User: The target is the crossover junction endodeoxyribonuclease RuvC: MRVLGVDPGLTRCGVGVVEGVAGRPLTMRGVGVVRTPADAELGLRLVAIEQGIEQWLDEYRPECVAVERVFSQHNVRTVMGTAQASAVAMLCAARRGIPVALHTPSEVKAAVTGSGRADKAQVGAMVTRLLRLDAPPKPADAADALALAICHIWRAPAQNRLQQAVALHASKGRTA

The starting design is an antibody Fv: VH: QITLKESGPTLVKPTQTLTLTCTFSGFSLIKDPGGVSWIRQPPGKALEWLASIIGFDNENYNPSLKSRLTVTKDTSKNQVVLTMTNMDPVDTATYYCARSRRMTFIYWGQGTLVTVSS VL: DIQMTQSPSSLSTSVGDRVTITCRASQDISNFLAWYQQKPGKAPKLLIYDADKLQSGVASRFSGSGSGTDFTFTISSLQPEDVATYFCQQADFTPRTFGQGTKLEIK

Folding the sequences together gives this model.
Amino acid sequence: MRVLGVDPGLTRCGVGVVEGVAGRPLTMRGVGVVRTPADAELGLRLVAIEQGIEQWLDEYRPECVAVERVFSQHNVRTVMGTAQASAVAMLCAARRGIPVALHTPSEVKAAVTGSGRADKAQVGAMVTRLLRLDAPPKPADAADALALAICHIWRAPAQNRLQQAVALHASKGRTA
Amino acid sequence: QITLKESGPTLVKPTQTLTLTCTFSGFSLIKDPGGVSWIRQPPGKALEWLASIIGFDNENYNPSLKSRLTVTKDTSKNQVVLTMTNMDPVDTATYYCARSRRMTFIYWGQGTLVTVSS
Amino acid sequence: DIQMTQSPSSLSTSVGDRVTITCRASQDISNFLAWYQQKPGKAPKLLIYDADKLQSGVASRFSGSGSGTDFTFTISSLQPEDVATYFCQQADFTPRTFGQGTKLEIK
């Protein structure tokens, strides 16, 4: 199963591609950040996010997109931009018929480290170990995107059957 | 029609920095899927992937050379620039830029031979 | 790094013959394999992508097959203009890696 993890943000959108199955070694296929200029108009920033996510979907052809669930009672200014970026990522996946899964930050932390309260360093260290990387991914947004993809691979046995059916339907256009 | 052309010095001394420019036409780094990649071929040897750039500041480097490589872009000029530091005679090769997509190199420039010698 | 091993390293055969070149990856790369043709002094040309898909503008005598670790490139009827070096490239893992090549000559 190949999963694109998206840690959404208006200025920096973390992305990471992980392939594997639960109980087997996982492989990182790619990691990065989709960046937008902070001083550009909002609509143009959303276009830039859309173009970046589309390039990642085209490049890696994942079977599922895992997006961090937006849930915050604090920091209203940040949550709006995060929700906008999240919506763009979900739209890109939906247009391609690629299933979207939402995972909370604590769910991801619990899956990767065993603690829903883990800090960034603990998450980064576990991602580095699980993916057999030489160094922790940077910036933290990229590491979080990889953690999200790992979480999905481990948490989604029943979702895997549904996503396989949807992916087979979406893949009809690739053979022509 | 997609075209790419490499330009830069053909002779570099050991320890110097190499700068190569890929000028392309027929596609957009911003709007189109895929990107531009740099590949080299030492005389009589296998091709070696160096770096790729995909649109929005997504740069990927060969891990064995990452500390020596920088790839940048100028979308207004349709150019991608490769910088490689601390050149050594073993870096003598033909350097190509290519239009790449899904980690495959679809259209290649003609290549430029770079010789590293004292 | 994924090592790509081609066989044979060189091949001499006659016009009209069927040519077969093999490529083995050191790990499972699914179908993410490309085949290139390179003539002396020229840039490589993409022939086959995704193991078995013919690039636009490439002659139908070229084909590819395989998945996982074992891949085959075939020229159904060798033509004089097919004298070149052929190499495979895996497009699944970083770094992207190439086979050493198979030099094809005509007797």

How does it sit on the target?

Advisor: The heavy-chain loops cover a target helix bearing Q55, W56, D58, E59 and Y60, with heavy-chain R101 and R102 both forming salt bridges to D58. The light-chain loops meet the target's basic R2, R29 and R61. Numbering is sequential along each chain. All structures and outcomes here are computed, and binding has not been measured.

User: What does heavy-chain R101D do in the first trial?

Advisor: Predicted binding is greatly reduced. The arginine pairs with target D58, and with aspartate the model finds no reliable placement for the antibody. Turning attraction into repulsion is the likely cause.

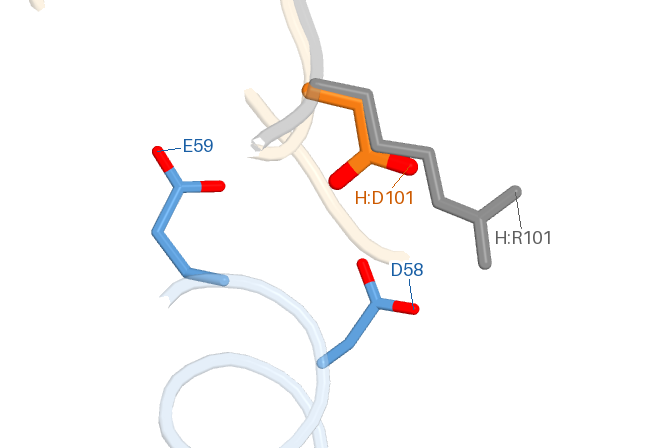
Heavy-chain R101D is overlaid on the earlier pose near target D58 and E59, with the old side chain gray, the new one orange and target residues blue. Each close-up shows one of several predicted models, with close polar atoms joined by dashes; the description keeps to bonds found in a majority of the models.

User: And heavy-chain P33E+R102K?

Advisor: The pair comes out far behind in the prediction. Heavy-chain P33 rests against target D58, while heavy-chain R102 grips D58 and touches E59 and R61. The variant has no dependable pose even though lysine keeps the charge, and neither replacement can be blamed alone.

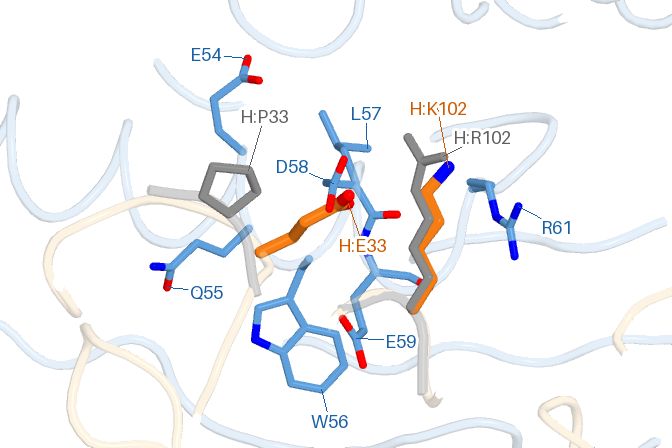
Heavy-chain P33E+R102K is overlaid on the earlier pose beside target E54 through E59 and R61.

User: What about heavy-chain N58M?

Advisor: Predicted binding is essentially unchanged, so the starting design remains the baseline. Asparagine touches target W56, and methionine also reaches Y60, but that extra nonpolar contact seems to add little.

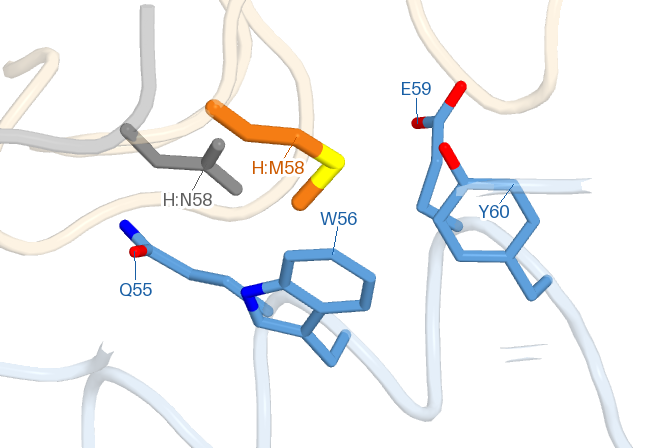
Heavy-chain N58M is shown with target Q55, W56, E59 and Y60.

User: And heavy-chain N58H?

Advisor: It brings a large predicted gain and becomes the baseline. Histidine lies against target W56 and Y60 and hydrogen bonds to Y60. Since methionine reaches both too, the ring and its hydrogen bond probably make the difference. Elsewhere, light-chain R96 gains a salt bridge to target E59, while heavy-chain R102 stops packing against that residue.

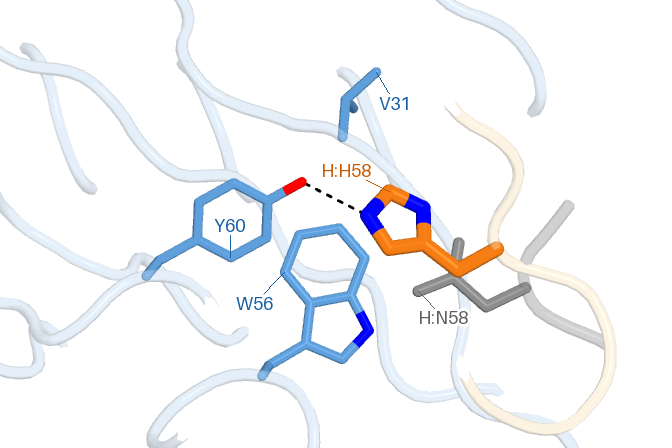
Heavy-chain N58H is shown with target V31, W56 and Y60.

User: How does heavy-chain M103K fare?

Advisor: It underperforms the baseline in silico. Methionine nestles against target E59 and Y60, and lysine trades that for a salt bridge to E59. Packing appears more valuable here than another charge pair.

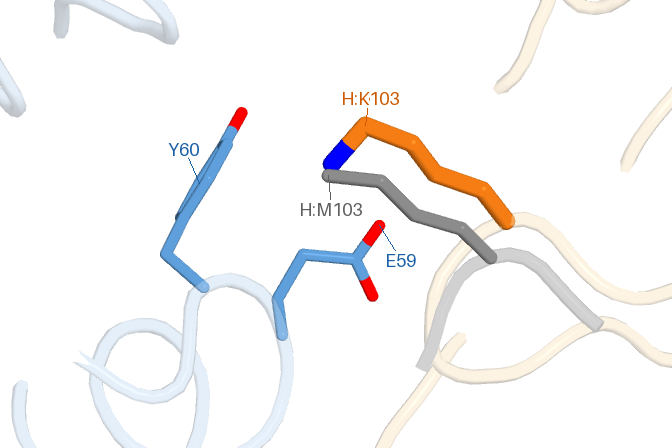
Heavy-chain M103K is shown with target E59 and Y60.

User: What happens with heavy-chain D32N+R101N?

Advisor: The predicted loss is large. Heavy-chain D32 only grazes target Q55, whereas heavy-chain R101 forms a salt bridge with D58, and the variant cannot be placed with confidence. Losing that bridge would fit the first trial, though this one does not separate the two replacements.

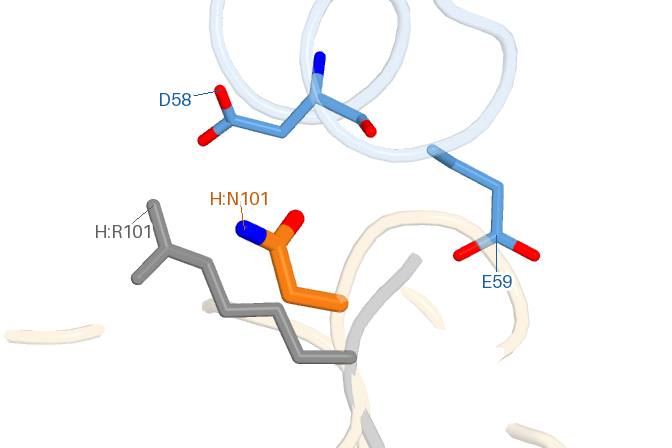
Heavy-chain R101N is shown with target D58 and E59.

User: And light-chain F32Y?

Advisor: It comes out about level in the prediction and is not kept. Either ring leans on target R61. At target E59, heavy-chain M103 exchanges packing for a backbone hydrogen bond and light-chain R96 loses its salt bridge, with no evident net effect.

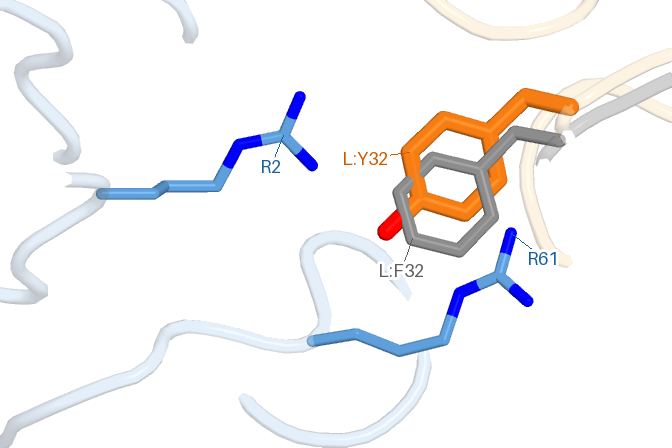
Light-chain F32Y is shown with target R2 and R61.

User: What does light-chain S30K do?

Advisor: Predicted binding is improved, and the replacement joins the baseline. Serine makes no consistent contact, but the longer lysine reaches target E19. That salt bridge apparently outweighs sitting near the positive target R2 and losing a backbone hydrogen bond between light-chain D92 and target R29.

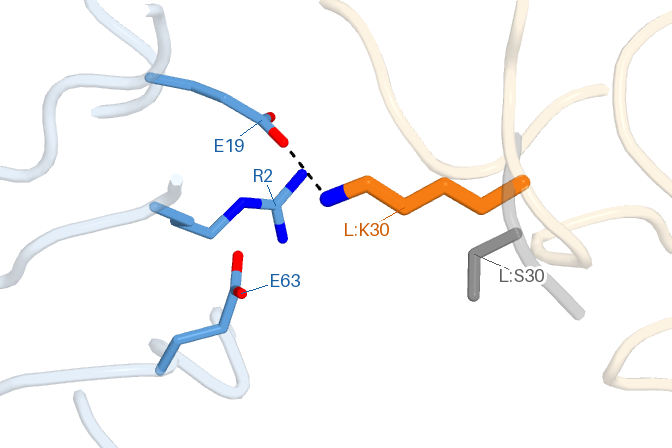
Light-chain S30K is shown with target R2, E19 and E63.

User: How about light-chain D92Y?

Advisor: This variant is less likely to bind, by the model. Aspartate forms salt bridges with target R2 and R29, whereas tyrosine packs and hydrogen bonds with E19 and R29. Light-chain K30 also loses its bridge to E19, and light-chain F32 its contact with R61. The lost charge pairs plausibly cost more than the new contacts, some on the heavy chain, return.

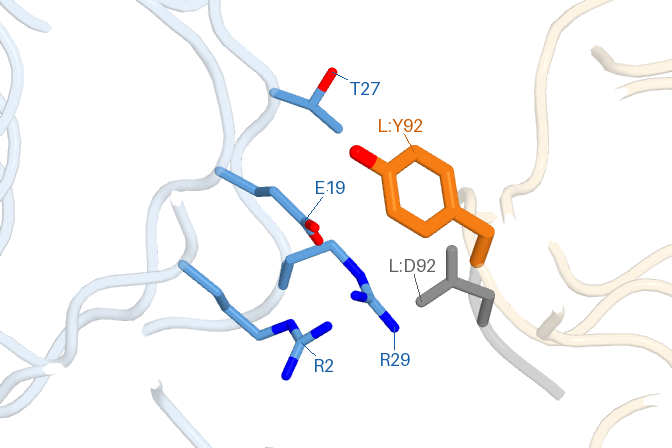
Light-chain D92Y is shown with target R2, E19, T27 and R29.

User: And heavy-chain D57E?

Advisor: There is no clear predicted gain or loss, so the baseline stands. Both acids pair with target R35, and the added packing from the longer glutamate seems unimportant.

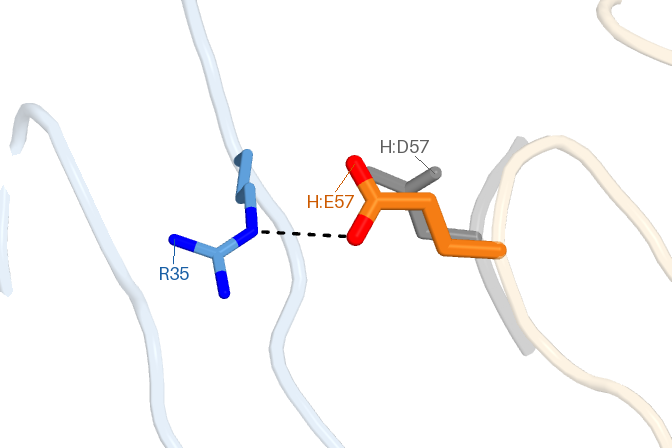
Heavy-chain D57E is shown with target R35.

User: What comes of heavy-chain N60F?

Advisor: Predicted binding is reduced. Asparagine just brushes target Y60, and phenylalanine only skims E59 and Y60. These faint contacts do not explain the loss.

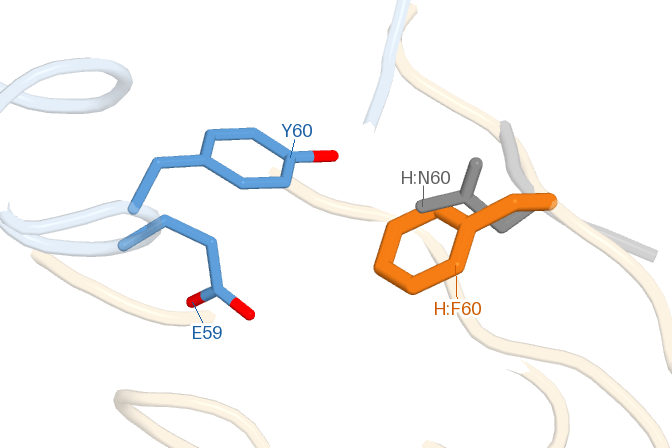
Heavy-chain N60F is shown with target E59 and Y60.

User: And heavy-chain G34K+F56I?

Advisor: Together they underperform in silico. The glycine lightly touches target D58 and E59, and the phenylalanine Q55, while neither new residue holds a contact. Heavy-chain I30 loses its backbone hydrogen bond to Q55, and light-chain D92 its bridge to R29. The loops may shift, but either replacement could be responsible.

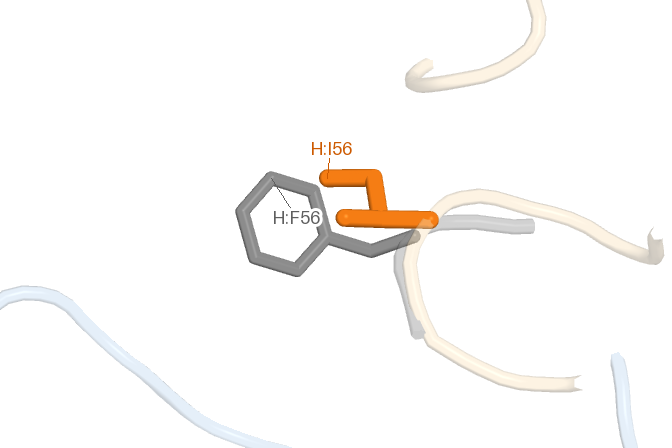
Heavy-chain F56I is shown with no target residue close enough to draw.

User: What about heavy-chain F56N + light-chain F93Y?

Advisor: The pair comes out ahead in the prediction, and both enter the baseline. Heavy-chain position 56 gives up a marginal contact with target Q55, while light-chain position 93 stays against R29. Elsewhere, heavy-chain L29 gains a backbone hydrogen bond to Q55, heavy-chain K31 meets Q51, and heavy-chain N60 hydrogen bonds to Y60. Light-chain D92 loses both its bridge to R29 and its closeness to the like-charged E19, and heavy-chain R102 loses a backbone hydrogen bond to E59. The benefit may be indirect, and cannot be assigned to either replacement.

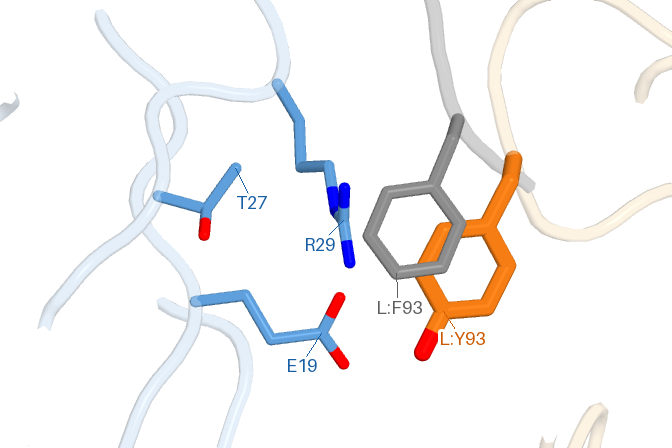
Light-chain F93Y is shown with target E19, T27 and R29.

User: And heavy-chain H58A?

Advisor: It falls far behind the baseline in the prediction. Alanine still touches target W56 but loses the packing and hydrogen bond with Y60, and the backbone contacts of heavy-chain R102 rearrange. Alongside asparagine and methionine, this suggests that the position needs both reach and a polar partner for Y60.

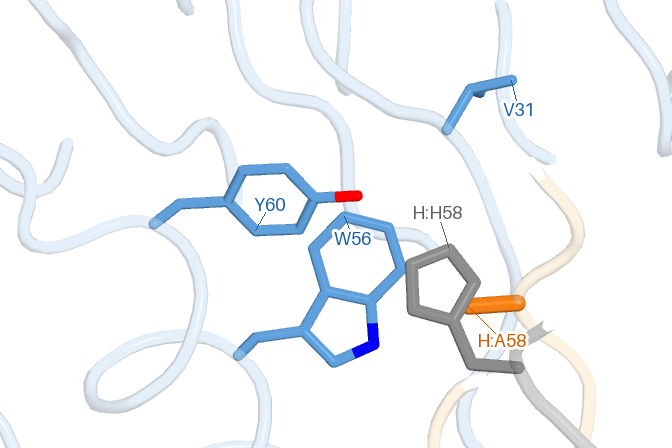
Heavy-chain H58A is shown with target V31, W56 and Y60.

User: Which design is best overall?

Advisor: The one carrying heavy-chain F56N+N58H and light-chain S30K+F93Y, which far outperforms the start in silico and has a confidently predicted interface: VH: QITLKESGPTLVKPTQTLTLTCTFSGFSLIKDPGGVSWIRQPPGKALEWLASIIGNDHENYNPSLKSRLTVTKDTSKNQVVLTMTNMDPVDTATYYCARSRRMTFIYWGQGTLVTVSS VL: DIQMTQSPSSLSTSVGDRVTITCRASQDIKNFLAWYQQKPGKAPKLLIYDADKLQSGVASRFSGSGSGTDFTFTISSLQPEDVATYFCQQADYTPRTFGQGTKLEIK

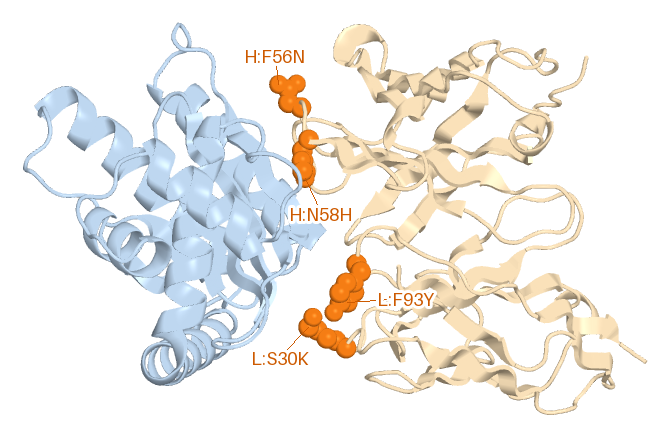
The whole final complex shows the target in pale blue and the binder in pale orange, with side chains that differ from the start as orange spheres.

User: What does this target want from a binder?

Advisor: Along the helix, the predictions favor histidine at heavy-chain 58 against target W56 and Y60, arginines at heavy-chain 101 and 102 facing D58, and methionine at heavy-chain 103 over E59 and Y60. On the neighboring strands they favor complementary charges, with lysine at light-chain 30 for target E19 and aspartate at light-chain 92 for R2. Aromatic rings at light-chain 32 and 93 lie against target R61 and R29, though the gain from heavy-chain N56 and light-chain Y93 is seen only as a pair.

The predictions disfavor removing the positive charge at heavy-chain 101, shrinking heavy-chain 58 to alanine, putting lysine at heavy-chain 103, or placing a bulky aromatic at heavy-chain 60 or light-chain 92.